Reading a nanobody interface, one mutation at a time

The target is a DUF5615 domain-containing protein from Halobacteria, and the binder is a nanobody.

Target sequence: MSTGLYCDESIWTPVADGLRRRGWTVHTAREEETLGDPDREQLRYAIENDWTPLMFDDDFLSLVEGDGLDHYGAIYVRQSGRKIGDVVKAVDSHLQDRADDDTSIHYL

Starting nanobody: QLQLVESGGGLVQAGGSMRLSCAASRNISNFAMGWHRQAPGKQRELVAKIRYGRPTYADSVKGRFTISRDNTKNTVYLQMNSLKVEDTAVYYCAAQRGFEPEIYWGQGTQVTVSS

Predicted complex (target, then binder):
């Protein structure tokens, strides 16, 4: 069964690496060769692969909250004033208890 | 650490129905659940899964099989209707915690469809 988070270019490499070290499956725009694609196309790509987008900025949030794109859940992580380790911990804590049928947008 | 035990298999005539059950040893609410099958001489193939709360099916079983789950009983089901001889296989329950790569497998239950 396919699974994982999709991190666009706004996600720092150390955040993705930190999540992988905690045992989570992470896909990045660089690895998927979607780097530089419009945000809407990156979101569509993640959804088509059954991945949950992880995002740091409000522009992506507007796309996920807007009409016209189905999604299976998304994670918005506020980056202002936070260290990489705090971002990793917040995401990790959320994933530990996330129910499979939780397809909502989570604000961390 | 997660144990899965399938039950409900056996012999059924073509056109008949059968319901498989998979009991999990712990809470499965954060797991995607699925059924795979392996016919003699073939590779194991996905039959049905529930992921993100949504069921999906292999083309060969669409409209005939229904996957469901009851998290309060830690159990997942496969209702198989309009069975065909080609559905003869060992059926395995599978579980994967969200966003983790490990897949847990049951021991399997034999389903034999006679013509």
């Amino acid at each position: 069964m396919s699974t994982g988070l999709y991190c666009d270019e706004s996600i720092w490499t150390p955040v993705a690496d930190g999540l992988r070290r905690r045992g989570w499956t992470v896909h990045t725009a660089r690895e998927e060769e979607t780097l530089g694609d419009p945000d809407r196309e990156q979101l569509r790509y993640a959804i088509e692969n059954d991945w949950t987008p992880l995002m740091f900025d409000d522009d992506f949030l507007s796309l996920v909250e807007g009409d016209g794109l189905d999604h299976y859940g998304a994670i918005y992580v506020r980056q202002s004033g936070r260290k990489i380790g705090d971002v990793v911990k917040a995401v990790d804590s959320h994933l530990q208890d996330r129910a499979d049928d939780d397809t909502s947008i989570h604000y961390l | 650490q997660l144990q899965l035990v399938e039950s409900g298999g056996g012999l059924v005539q073509a056109g008949g129905s059968m319901r498989l059950s998979c009991a999990a040893s712990r809470n499965i609410s954060n797991f995607a659940m699925g059924w795979h099958r392996q016919a003699p001489g073939k590779q194991r193939e996905l039959v049905a899964k529930i992921r993100y709360g949504r069921p999906t099916y292999a083309d060969s079983v669409k409209g005939r099989f229904t996957i469901s789950r009851d998290n309060t009983k830690n159990t997942v089901y496969l209702q198989m209707n309009s069975l065909k001889v080609e559905d003869t296989a060992v059926y395995y329950c599978a579980a994967q915690r969200g966003f983790e790569p490990e897949i847990y497998w049951g021991q399997g239950t034999q389903v034999t469809v006679s013509s």

The site consists mostly of target loops, including M1 to G4, G23 to T25, D50, Y72 and R98 to D101, with a helix end at L95 to D97. Numbering runs sequentially along each chain and follows no antibody scheme. Every structure and binding outcome here is computed, not measured. Each mutant is compared with the parent, the best design so far.

Q: Binder I103, in CDR3, has no steady target contact. Is predicted binding preserved, improved, or reduced following I103Y?

A: Greatly reduced. The mutant cannot be placed reliably on the target, so no contacts explain the drop.

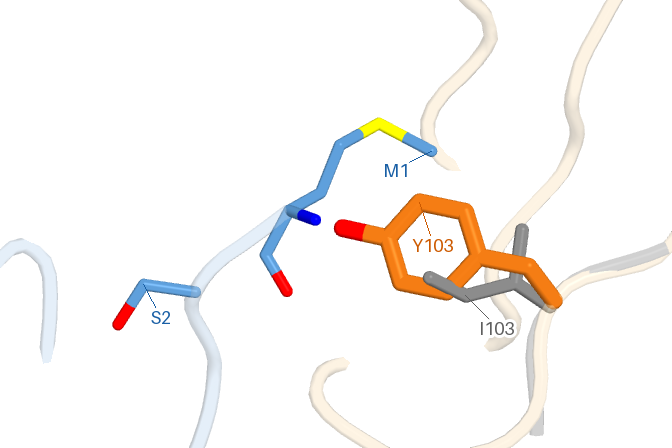
I103Y overlaid on the parent's pose near target M1 and S2, with the old side chain gray, the new one orange and target residues blue. Dashes in these pictures mark polar contacts in a single prediction; the discussion ignores those that don't recur across predictions.

Q: Binder G53, in CDR2, hydrogen-bonds through its backbone to target D100. Would G53T be preferred over the parent?

A: No, the parent is predicted to bind far better. No convincing complex emerges, perhaps because this spot needs glycine's small size or backbone freedom.

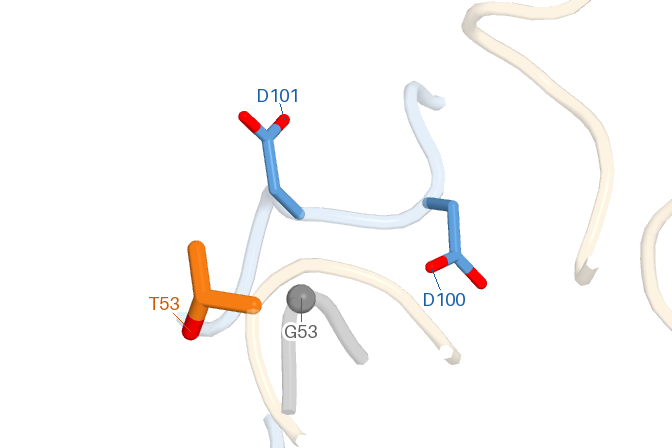
G53T overlaid on the parent's pose, with target D100 and D101.

Q: Binder N30, in CDR1, hydrogen-bonds to the backbone of target Q96. Does N30K improve predicted binding?

A: Yes. Lysine keeps that bond and also rests against target D97, where a long, positive side chain plausibly suits the acidic neighbor. This mutant becomes the parent.

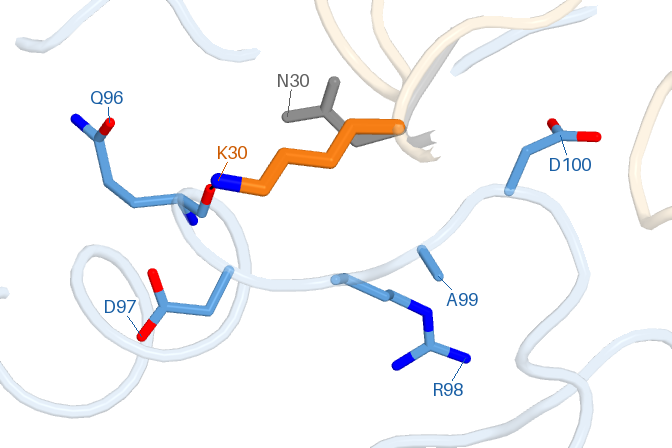
N30K beside target residues Q96 to D100.

Q: Binder G98, in CDR3, grazes target T3 and W24. Is modelled binding preserved, improved, or reduced following G98W?

A: Sharply reduced, with no dependable bound arrangement. Tryptophan may be too bulky for this part of the loop.

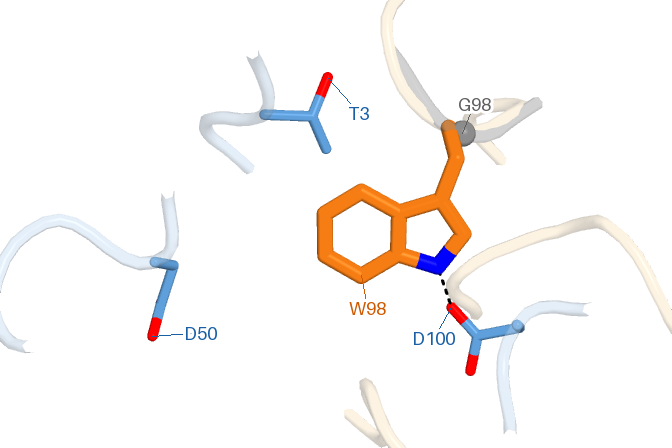
G98W with target T3, D50 and D100.

Q: Binder R54, in CDR2, forms a salt bridge with target D50 and lies against target Y72. Would R54V be preferred over the parent?

A: No, the parent is expected to bind better. Valine makes no lasting target contact, probably because it lacks both arginine's reach and its charge.

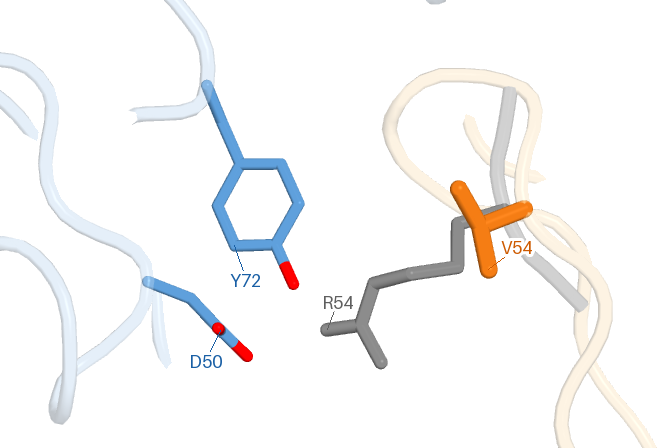
R54V with target D50 and Y72.

Q: Binder E100, in CDR3, sits against target W24. Does E100L improve predicted binding?

A: Yes. Leucine keeps that contact, and a nonpolar side chain likely suits the aromatic ring better than a charged one. Elsewhere, binder R51 gains packing with target D50, and binder R97 hydrogen-bonds to the backbone of target L95. The parent now carries N30K and E100L.

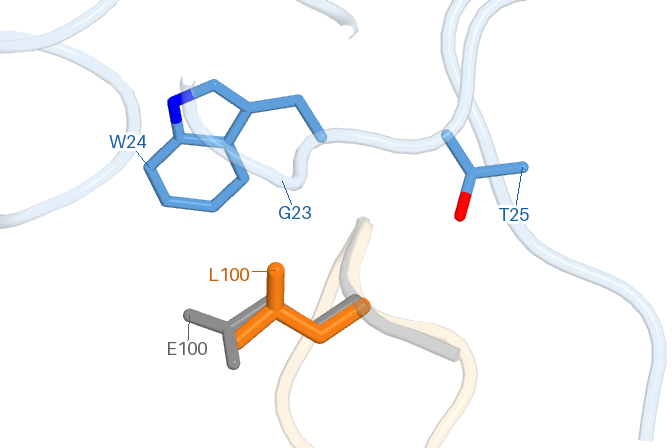
E100L with target G23, W24 and T25.

Q: Binder Q96, in CDR3, nestles against target M1 and T3. Is predicted binding preserved, improved, or reduced following Q96T?

A: Greatly reduced. Threonine only brushes M1, suggesting that it is too short to fill glutamine's place. Binder R97 gains contact with the target's own Q96, while binder R51 loses its packing with target D50.

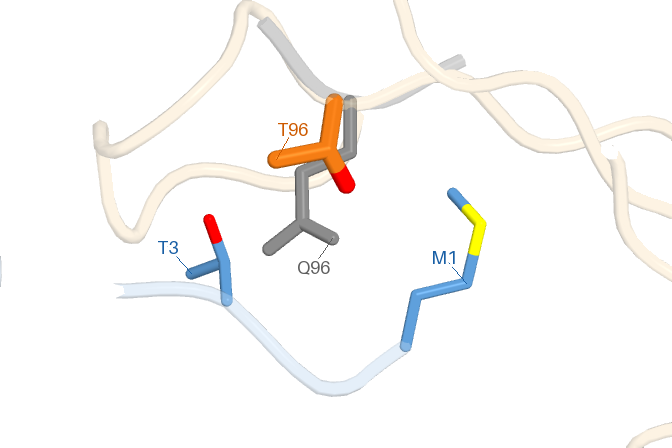
Q96T with target M1 and T3.

Q: Binder F31, in CDR1, makes only glancing contact with target D100. Would F31L be preferred over the parent?

A: No, predicted binding is far better for the parent. Leucine makes the same faint contact, but binder R97 loses its hydrogen bond to target L95. The phenylalanine ring may support the nanobody's own loops.

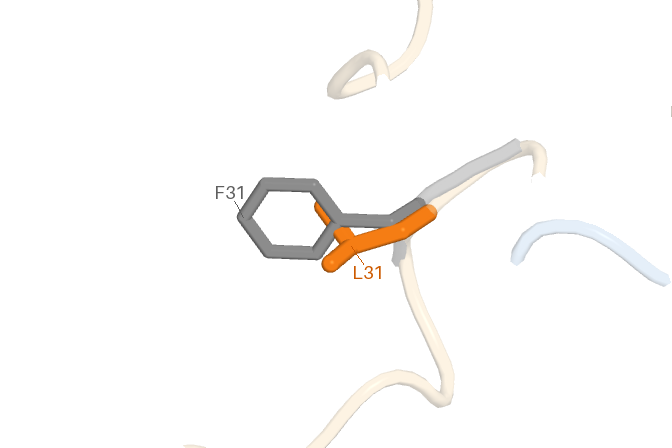
F31L, with no target residue close enough to draw.

Q: Binder R51, in CDR2, hydrogen-bonds to target T3 and the backbone of target S2, and packs against target T3 and D50. Does R51Q improve computed binding?

A: Yes. Glutamine retains only the bond to S2, so the contacts do not explain the gain. R51Q joins N30K and E100L in the parent.

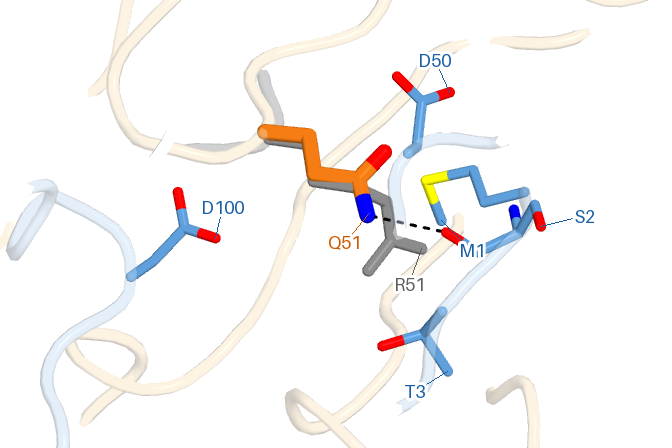
R51Q with target M1, S2, T3, D50 and D100.

Q: In this parent, binder I103 lightly touches target M1. Is predicted binding preserved, improved, or reduced following I103Y on this background?

A: Reduced. Tyrosine lies against M1 and hydrogen-bonds to its backbone, yet it loses to isoleucine again. The larger ring may carry a cost that these contacts do not reveal.

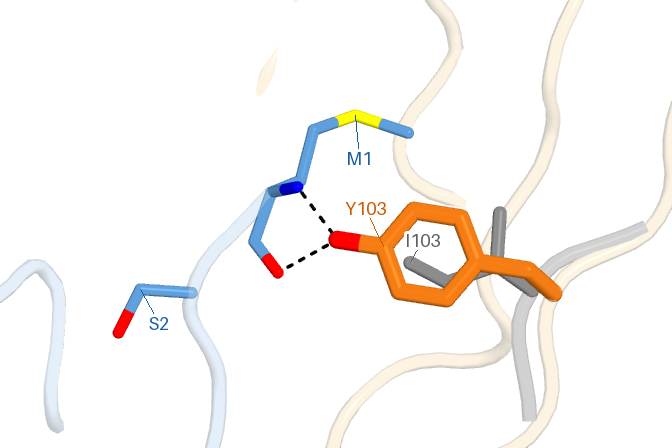
I103Y with target M1 and S2.

Q: Binder Q96 still rests against target M1 and T3 is beside it, while binder L100, further along CDR3, packs against target W24. Would L100D be preferred over the parent?

A: No, the parent is predicted to bind far better. Aspartate only skims target T3, G23, W24 and T25. Binder A32 gains contact with target M1, and binder R97 trades its bond to target L95 for packing with target Q96. Both acidic residues fare worse than leucine here, supporting a nonpolar preference beside W24.

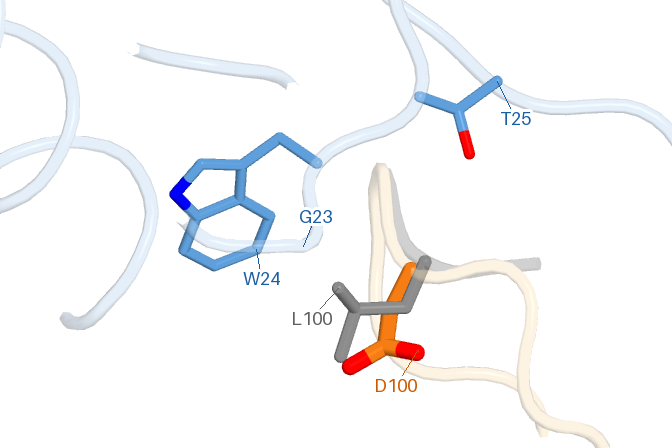
L100D with target G23, W24 and T25.

Q: Binder Q96 contacts target M1 and T3 from CDR3. Does Q96F improve predicted binding?

A: No, it makes it worse. Phenylalanine reaches both residues, so reach alone seems insufficient. Taken with the threonine result, this suggests that glutamine's combination of length, flexibility and polarity fits the site.

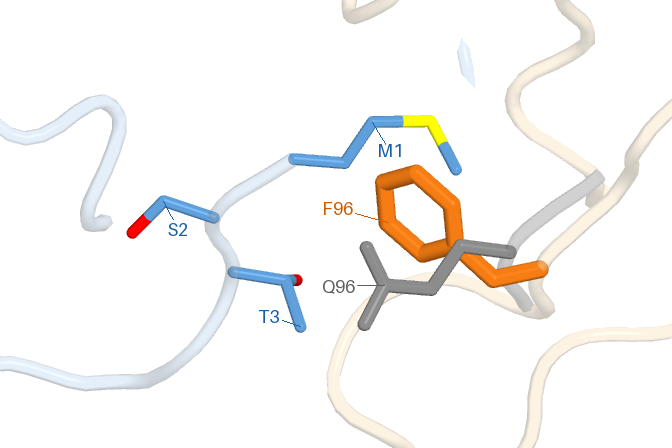
Q96F with target M1, S2 and T3.

Q: Back in CDR1, binder F31 just grazes target D100. Is modelled binding preserved, improved, or reduced following F31I?

A: Greatly reduced, and the nanobody's placement becomes uncertain. As with leucine, being hydrophobic is apparently not enough to replace the ring.

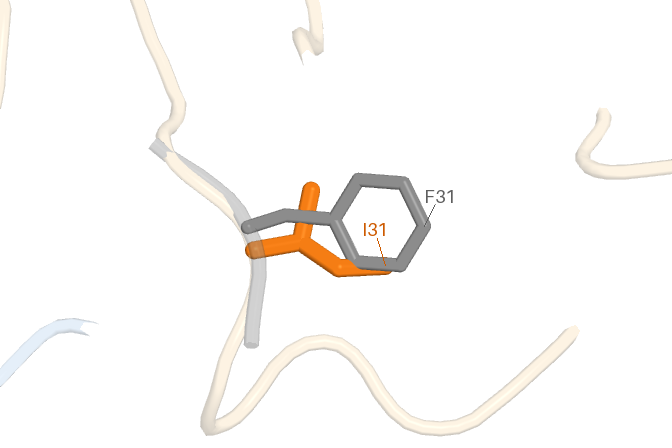
F31I overlaid on the parent's pose, with no target residue close enough to draw.

Q: Binder Q51, in CDR2, hydrogen-bonds to the backbone of target S2. Would Q51Y be preferred over the parent?

A: No, the parent is expected to bind far better. The mutant yields no trustworthy complex. A rigid ring may not fit where flexible glutamine and arginine can.

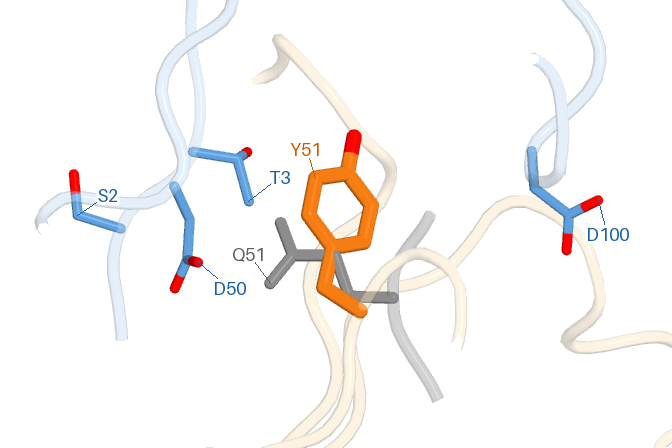
Q51Y with target S2, T3, D50 and D100.

Q: The backbone of binder G53 still hydrogen-bonds to target D100. Does G53K improve predicted binding?

A: No, it makes it much worse, leaving no reliable pose. Although lysine's charge complements aspartate, this CDR2 position may have no room for a side chain.

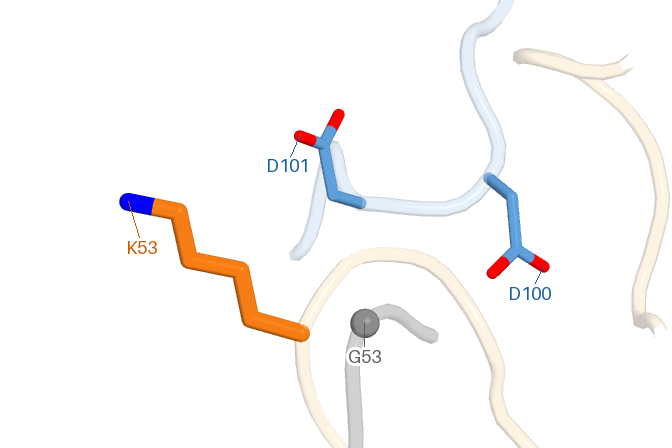
G53K overlaid on the parent's pose, with target D100 and D101.

Q: G53Y puts an aromatic ring on that same binder position, whose backbone meets target D100. Is computed binding preserved, improved, or reduced?

A: Sharply reduced, again without a credible complex. Branched, charged and aromatic replacements all fare poorly, which points to a need for glycine itself.

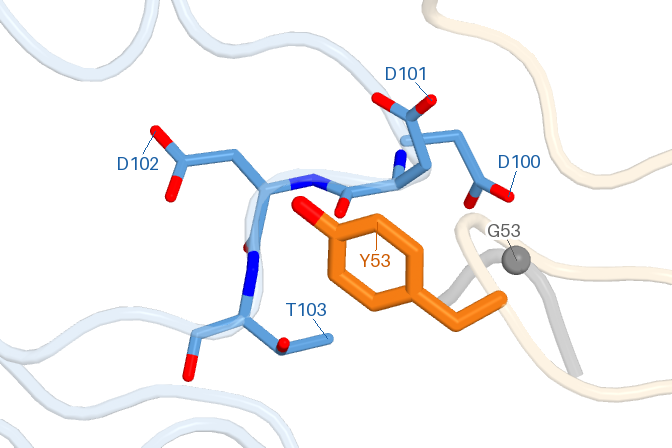
G53Y overlaid on the parent's pose, with target D100 to T103.

Q: Binder F31 remains in marginal contact with target D100. Would F31K be preferred over the parent?

A: No, the parent is predicted to bind far better. The mutant has no well-defined position on the target. If the ring braces CDR1 from within, charged lysine would be a poor substitute.

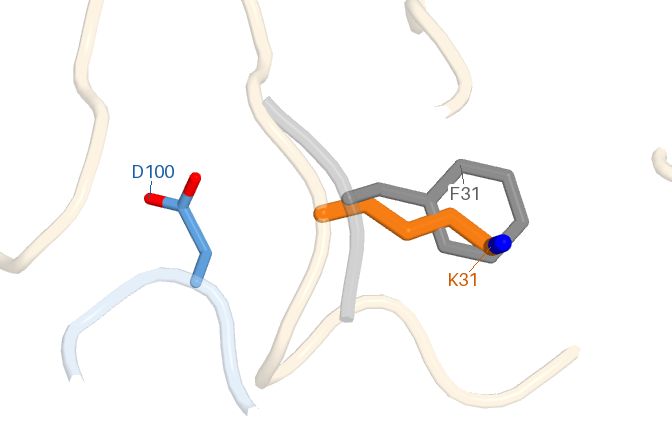
F31K overlaid on the parent's pose, with target D100.

The best design in the series carries N30K, R51Q and E100L. It ranks far above the start in predicted binding, and its interface is modelled with confidence.

Final nanobody: QLQLVESGGGLVQAGGSMRLSCAASRNISKFAMGWHRQAPGKQRELVAKIQYGRPTYADSVKGRFTISRDNTKNTVYLQMNSLKVEDTAVYYCAAQRGFLPEIYWGQGTQVTVSS

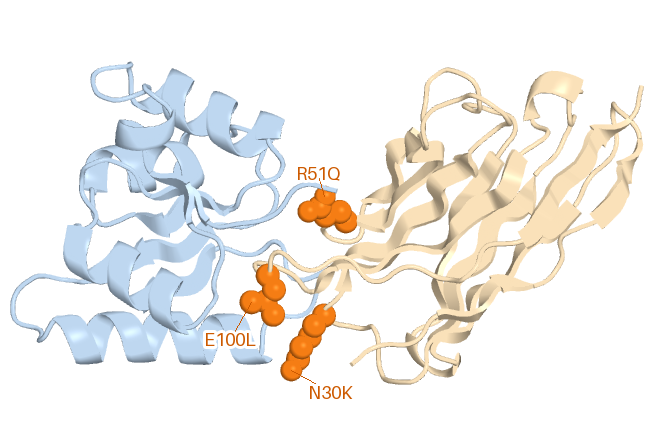
The whole final complex, with the target pale blue, the binder pale orange and side chains that differ from the start as orange spheres.

So what does this target want? In the modelled complex, binder F99 sits among target G4, L5, W24, T52, L95 and R98, while its backbone hydrogen-bonds to target T3 and T25. Target D100 is held by the backbones of binder S29, Y52 and G53 and by a salt bridge from binder R69. Binder K49 pairs with target D50, and binder R97 bonds to the backbone at the target's helix end. Of these binder positions only G53 is varied, so the others' importance is inferred from structure.

On the binder, the predictions favor lysine at 30 beside target D97, nonpolar leucine at 100 against target W24, and glutamines at 51 and 96 along the target's N-terminus. They also favor keeping arginine at 54, glycine at 53 and phenylalanine at 31, even though that ring hardly meets the target. They argue against an acid at 100, a short branched side chain at 54 or 96, and the bulky aromatics tried at 51, 53, 96, 98 and 103.